A site built largely from beta strands poses a double chemical problem. Exposed backbone amides and carbonyls need hydrogen-bond partners in the right register, while the neighbouring side chains, some greasy and some charged, each need compatible company. The target here is CcmA from Dethiobacter alkaliphilus, annotated as an integral membrane protein involved in cell shape determination, and the sequence used may be just one domain of it. All structures and effects on binding described below come from computational prediction, not from experiments at the bench.

Target sequence: MKRKKVIKEDKILTVIGKETMIAGTLKGNSPVRIDGGVEGEVHIDSDIIIGEGAVIQANVKGHNIQVAGRVVGNIEASGKLEMLTTGVVEGDVSVHTLHVADGAMLTGNCSMQRAPERKEVQKKANT

Starting design, a 66-residue minibinder: SPPVLKSSGDNLNMLVQGPMELTREGDELVIRFDRDKPASITLRDDDGETFTFSSEDADVVRVRLQ

Predicted structure:
């Protein structure tokens, strides 16, 4: 039996509410949940939850990304993209792991990156 | 022997329909289906060749990337 991996919701520090529209760039380094709209760019150096009813017209970059809403744009996840039953993505996706639930819809191409290994090259000098 | 696809760089072109999980394990793409649920994936290599796999045929598909 395979257990579904879920972003840890008790770590969410930022919530964009359903009736909020951001025009511009949403940038941060802590986990975020977006239930409203974004037009522009989303760049979170952490996990992103895109809630049911959210409408994202943006390129999205994050670590683990869970989608229950609608994304029109390209998604880059350094870890896993998880599309929940209500999730809709229109655009190209670049991820290490892609999970598509029954009912989710992806339109576009998916690109699979190699495993996210330790790439902090400056600290690898002690061999 | 897994099918071999020509893929330059780390990017793989694919079209995903239905529930599945995809993971890159080294030089292989591993595709896992739930056979109880209809799903398919079409892969396109650098030469333009397409390969389609379906949940009706297998639980797990492995594809070698070259």
């Amino acid at each position: 039996m395979k257990r579904k991996k879920v972003i840890k919701e008790d770590k969410i520090l930022t919530v964009i509410g359903k009736e909020t529209m951001i025009a511009g760039t949403l940038k941060g380094n802590s986990p975020v949940r977006i239930d409203g709209g974004v037009e522009g760019e989303v760049h979170i150096d952490s996990d992103i939850i895109i809630g049911e009813g959210a409408v994202i017209q943006a390129n999205v970059k994050g670590h683990n990304i869970q989608v229950a809403g609608r994304v029109v744009g390209n998604i880059e996840a350094s870890g896993k993209l998880e599309m929940l039953t209500t999730g809709v993505v229109e655009g190209d996706v670049s991820v290490h792991t892609l999970h598509v639930a029954d009912g989710a819809m992806l339109t576009g191409n998916c690109s699979m990156q190699r495993a996210p290994e330790r790439k902090e090259v400056q600290k690898k000098a002690n061999t | 022997s897994p099918p071999v696809l020509k893929s330059s760089g780390d990017n793989l072109n694919m079209l995903v329909q239905g529930p599945m999980e995809l993971t890159r394990e080294g030089d292989e793409l591993v595709i896992r289906f739930d056979r109880d649920k209809p799903a398919s994936i079409t892969l396109r290599d650098d030469d333009g060749e397409t390969f389609t796999f379906s949940s009706e045929d297998a639980d797990v598909v492995r594809v070698r990337l070259q």

In the starting model, the binder's third strand runs along the target, with binder M20 and L22 hydrogen bonding backbone to backbone with target V100 and L98. Between them, binder E21 forms a salt bridge with target K80. On the binder's second strand, M14 and V16 rest against target C110 and V100, respectively. Every substitution is made in the binder, and each variant is built on and compared with the current lead, initially this design.

## Variant 1: D10G

D10G comes out ahead of the starting design in the prediction. The aspartate, in a loop just before the second strand, only grazes target M112 and Q113, whereas the glycine makes a backbone-to-backbone hydrogen bond with M112. Elsewhere, binder E21 gains contact with target H99, and binder R24 pairs its backbone with that of target H96. Glycine can adopt backbone angles that are costly for other residues, which may let the loop settle against the target. D10G is carried forward as the current lead.

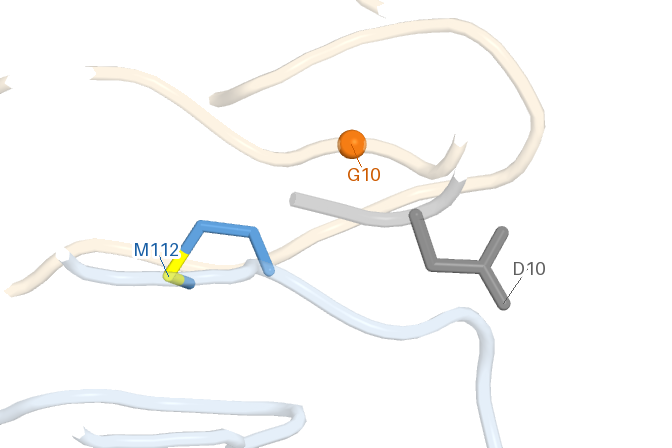
D10G near target M112, with the old binder laid onto the new pose; close-ups show the old side chain in gray, the new one in orange and target residues in blue. These views use one predicted model apiece and draw its polar contacts as dashes; the text counts only contacts that most of the models share.

## Variant 2: P19V and K37Y

Together, P19V and K37Y come out far behind in the prediction. In the lead, binder P19 occupies the loop before the third strand and lies against target A101 and D102, while K37, in another loop, just brushes D102. The variant cannot be placed reliably, so its contacts are unknown. Losing the proline's backbone restraint is a plausible cause, but this pair cannot separate that from the effect of the tyrosine.

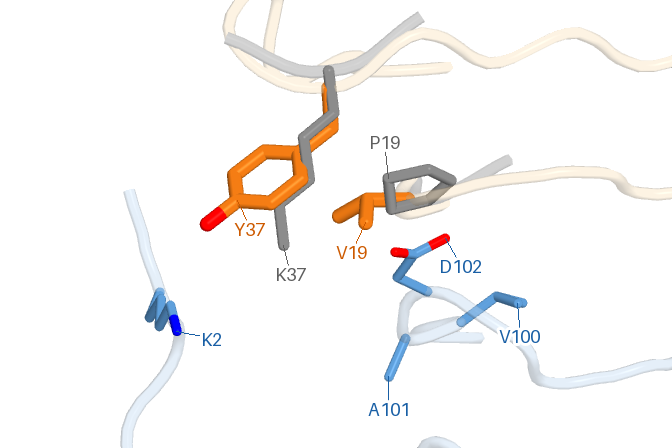
P19V and K37Y, shown with target K2, V100, A101 and D102.

## Variant 3: N11E

The prediction puts N11E behind the current lead. Binder N11, on the second strand, sits against target S111; with glutamate there, the model finds no dependable binding arrangement. A longer, negatively charged side chain may suit this spot less well than a compact neutral amide, though there are no new contacts to confirm it.

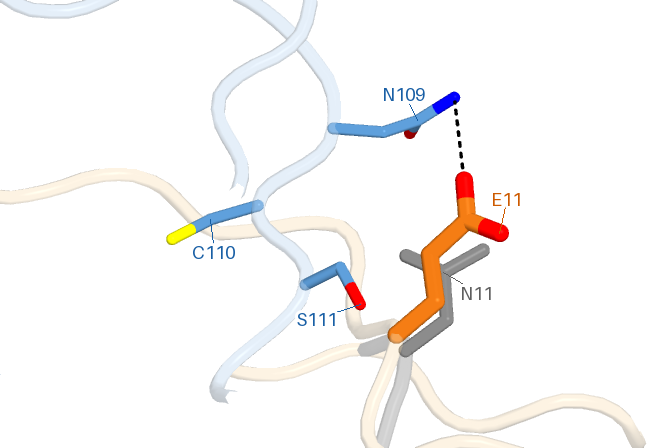
N11E beside target N109, C110 and S111.

## Variant 4: L29Y

L29Y also comes out behind in the prediction. The leucine, on the binder's fourth strand, makes nonpolar contact with target M112. Tyrosine keeps that contact and adds hydrogen bonds to the backbone of target C110 and M112, and binder N11 gains one to target S111. However, everything gained with D10G disappears: the G10–M112 and R24–H96 backbone pairings and the E21–H99 contact. The larger ring seems to win its hydrogen bonds at the expense of the surrounding fit.

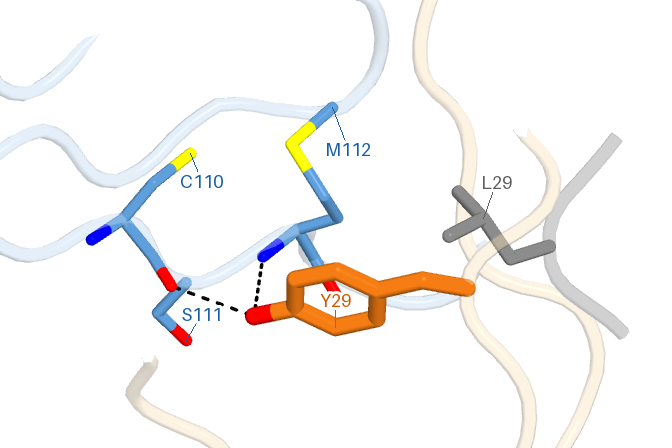
L29Y with target C110, S111 and M112.

## Variant 5: L22V

L22V comes out about level with the current lead in the prediction. Binder L22, in the third strand, pairs with the backbone of target L98 and touches the side chains of L98 and M112. The shorter valine gives up the L98 side-chain contact but keeps the rest, while binder N11 picks up a hydrogen bond to target S111. Valine is well suited to strands, and the preserved backbone pairing may matter more than side-chain reach. The lead keeps its leucine.

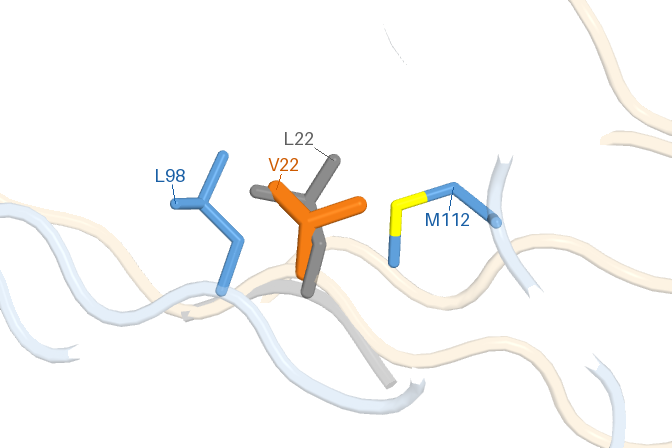
L22V next to target L98 and M112.

## Variant 6: E21M

With E21M, the design comes out far behind in the prediction. The glutamate on the binder's third strand forms the salt bridge with target K80 and lies against T97 and H99. Methionine offers similar length without the charge, and the model no longer settles on a trustworthy complex. This suggests that the carboxylate helps anchor the strand in a way that nonpolar bulk cannot.

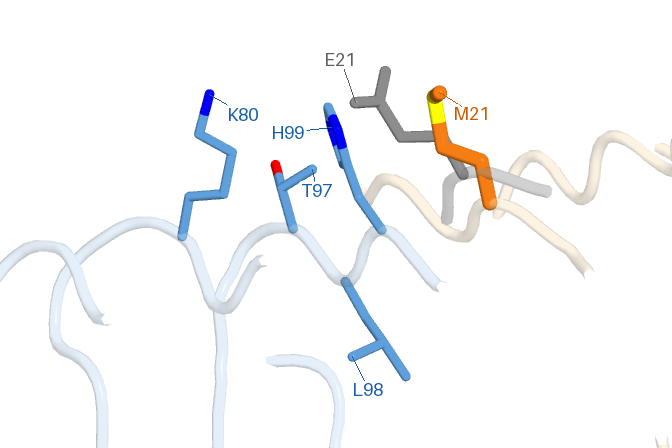
E21M among target K80, T97, L98 and H99.

## Variant 7: L12Q and L22M

The combination of L12Q and L22M leaves the prediction roughly unchanged. Binder L12, on the second strand, shares a backbone hydrogen bond with target C110; glutamine loses it and only skims C110 and M112. The neighbouring bond between binder G10 and target M112 goes too. At position 22, methionine behaves much like valine, retaining the L98 backbone pairing and the M112 contact but not the L98 side-chain contact. The contacts do not explain why these losses cost so little, and neither substitution is kept.

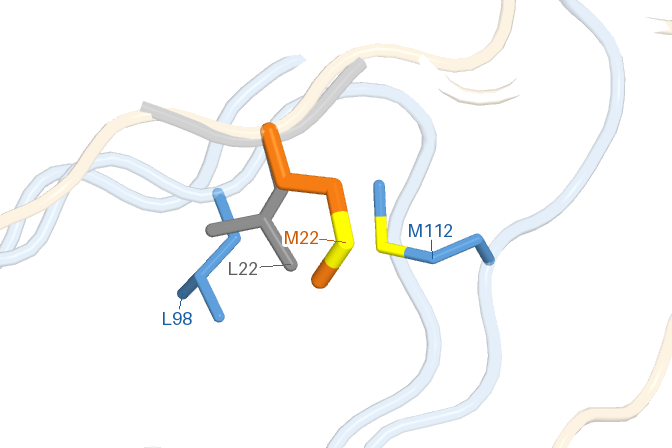
L22M alongside target L98 and M112.

## Variant 8: L12R

In the prediction, L12R comes out behind the current lead. The backbone bond from binder position 12 to target C110 is lost, leaving arginine in only glancing contact with N109, C110 and S111. Binder G10 also loses its pairing with target M112, and binder R24 loses a backbone hydrogen bond to target H96. A long, charged side chain may unsettle this stretch. The lost C110 and M112 bonds are unlikely to be the whole reason, since the glutamine variant lacks them too and holds level.

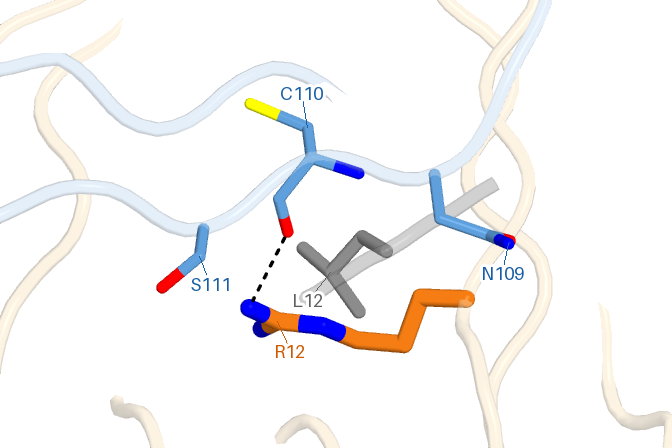
L12R near target N109, C110 and S111, with the old binder laid onto the new pose.

## Variant 9: R24E

R24E comes out behind in the prediction. Binder R24, on the third strand, lies close to target R114, so reversing its charge removes a potential repulsion. But the arginine also hydrogen bonds with target H96 and the backbone of M112, and stretches along M112, Q113 and R114. Glutamate retains only the R114 contact, with no salt bridge. The binder's G10 pairing with M112 is lost as well, along with the E21–T97 and L22–M112 contacts. Arginine's reach and hydrogen bonding apparently outweigh the cost of a nearby like charge.

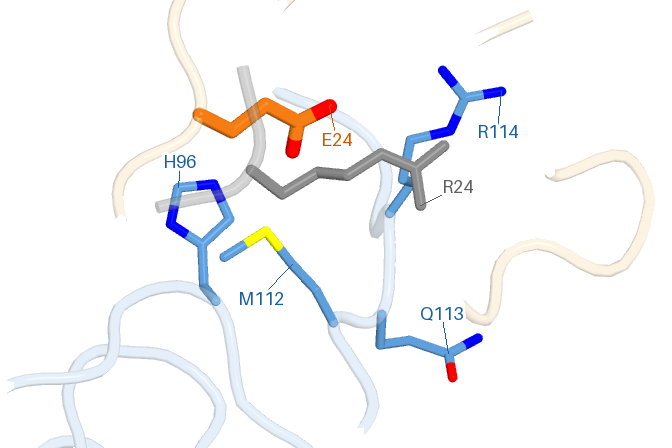
R24E with target H96, M112, Q113 and R114.

## Variant 10: E21S and D34G

E21S combined with D34G comes out far behind in the prediction, and the binder's position becomes uncertain. Serine is too short and lacks the charge to reproduce the salt bridge from binder E21 to target K80. Binder D34 is a loop residue with no consistent target contact, although glycine there could loosen the fold. The result agrees with E21M, but cannot be assigned to position 21 alone.

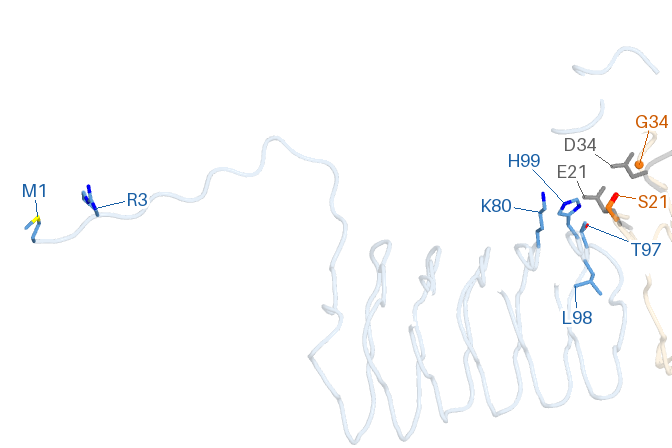
E21S and D34G, shown with target M1, R3, K80, T97, L98 and H99.

## Variant 11: P19I

The prediction places P19I far behind the current lead. The proline's contacts with target A101 and D102 give way to a complex that cannot be modelled with confidence. This time the substitution stands alone, so replacing the proline can be enough to produce a large predicted loss. Isoleucine and valine are both nonpolar and beta-branched, yet neither ties back the backbone as proline does. The ring probably shapes the turn that delivers the third strand to the target.

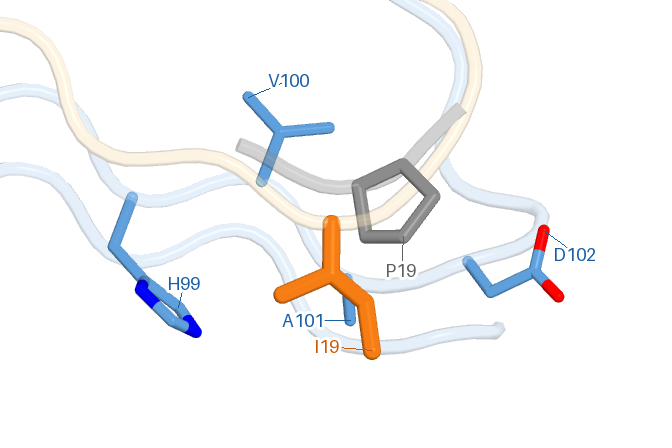
P19I beside target H99, V100, A101 and D102.

## Variant 12: V16F

V16F comes out far ahead in the prediction. Valine, on the binder's second strand, reaches only target V100. Phenylalanine keeps that contact and extends to M105 and L106. The likely benefit is that a broad, rigid ring buries hydrophobic surface that the small valine leaves uncovered, with no other contact seen to be lost. The current lead now carries D10G and V16F.

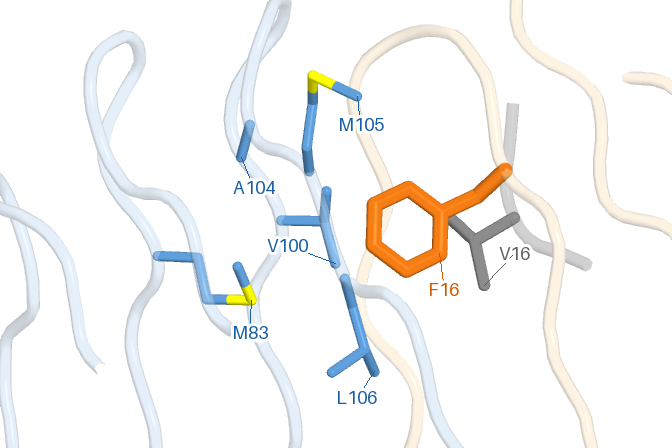
V16F among target M83, V100, A104, M105 and L106.

## Variant 13: L12Y

L12Y comes out far behind the new lead in the prediction. Like leucine, tyrosine keeps the backbone hydrogen bond to target C110, and it adds contact with M112. These contacts do not account for the drop. A bulky ring may fit poorly on this part of the binder's second strand, and an extra contact is evidently no guarantee of better predicted binding.

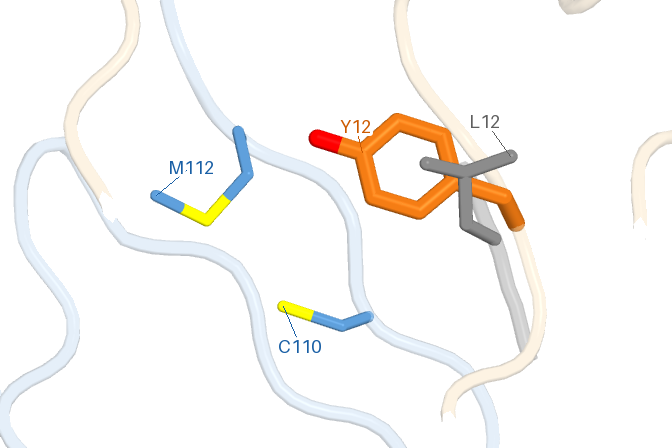
L12Y next to target C110 and M112.

## Variant 14: K37R

For K37R, the prediction is about even with the current lead. The binder's loop lysine has no persistent target contact in this lead, whereas arginine reaches target D102 and forms a salt bridge. An ion pair at the edge of an interface may gain little once it has displaced water and immobilised a flexible side chain. The substitution is not carried forward.

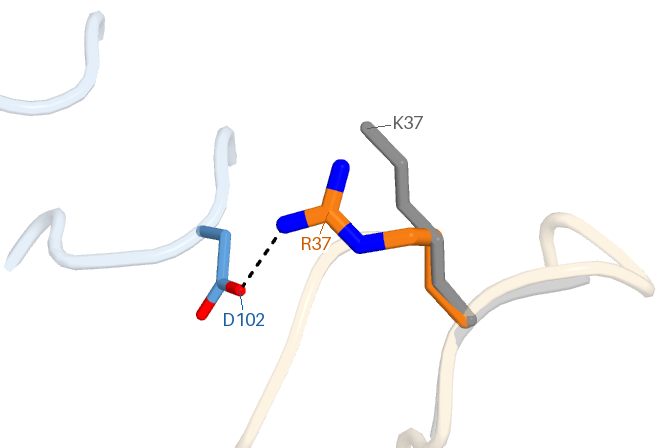
K37R with target D102.

## Variant 15: L12M and S40T

L12M together with S40T comes out ahead in the prediction. Methionine preserves the backbone bond from binder position 12 to target C110, while position 40, on the binder's fifth strand, stays clear of steady target contact as either serine or threonine. The contacts therefore leave the gain unexplained. A flexible, uncharged methionine may fit where arginine and tyrosine do not, or threonine may stabilise its strand, but neither substitution is tested alone. Both join the current lead.

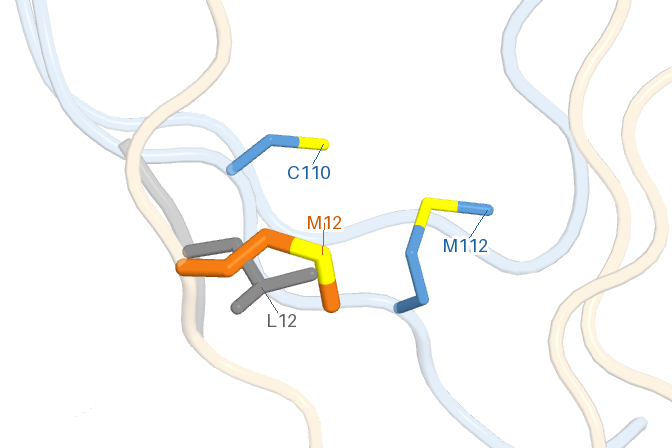
L12M near target C110 and M112.

## Variant 16: F16M and E21T

The pair F16M and E21T comes out far behind in the prediction. At binder position 16, methionine still touches target V100 and L106 and adds L98, while binder L22 shifts its side-chain contact from L98 to M112. At position 21, threonine retains the glutamate's hydrogen bond and contact with target H99, but loses the T97 contact and the K80 salt bridge. The missing charge fits the earlier results at this position, though removing the aromatic ring may also contribute. Neither substitution is kept.

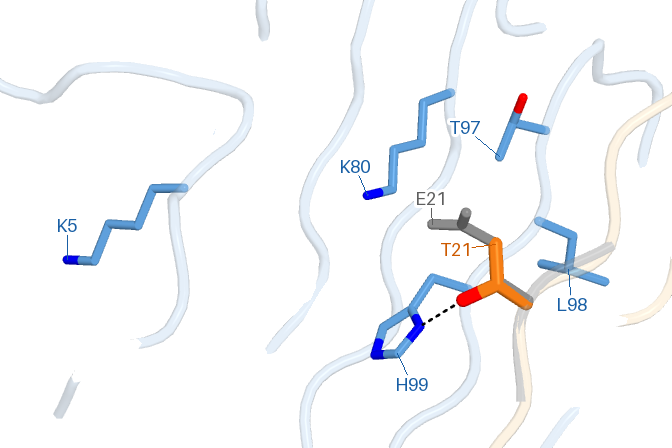
E21T with target K5, K80, T97, L98 and H99.

## The final design

The best design overall is variant 15, carrying D10G, L12M, V16F and S40T. It comes out far ahead of the starting design in the prediction, with a confidently modelled interface.

Final sequence: SPPVLKSSGGNMNMLFQGPMELTREGDELVIRFDRDKPATITLRDDDGETFTFSSEDADVVRVRLQ

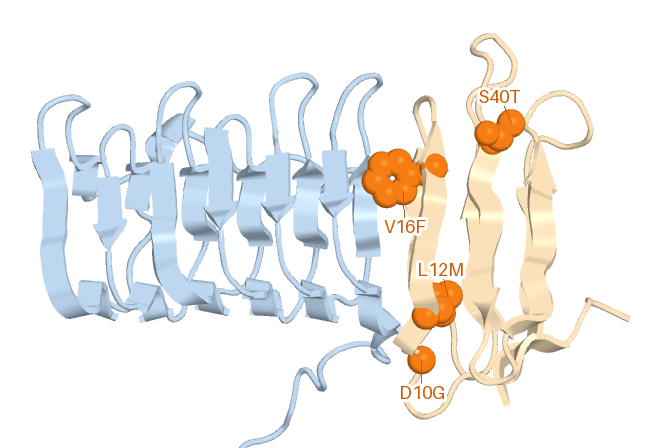
The whole final complex, with the target in pale blue, the binder in pale orange and the side chains that differ from the start as orange spheres.

## What this target wants from a binder

The predictions favor a binder that pairs its backbone with two stretches of the target: binder positions 20, 22 and 24 with target V100, L98 and H96, and positions 10 and 12 with M112 and C110. Glycine at 10 and proline at 19 appear to give the loops suitable shapes for this.

Among binder side chains, the predictions favor phenylalanine at 16 to cover target V100 and L106, glutamate at 21 to meet K80, and arginine at 24 to reach the M112 backbone despite nearby R114. Compact, neutral asparagine suits position 11, and leucine suits 29 beside target M112. Position 12 does well with leucine or methionine, the latter tested only alongside threonine at 40. Position 22 tolerates other medium-sized nonpolar residues, and a salt bridge from 37 to target D102 appears optional.

The predictions argue against beta-branched replacements for proline 19, removing the charge at 21, glutamate at 11 or 24, arginine at 12, and tyrosine at 12 or 29. They favor added bulk where it covers open hydrophobic surface and leaves the existing strand pairing intact.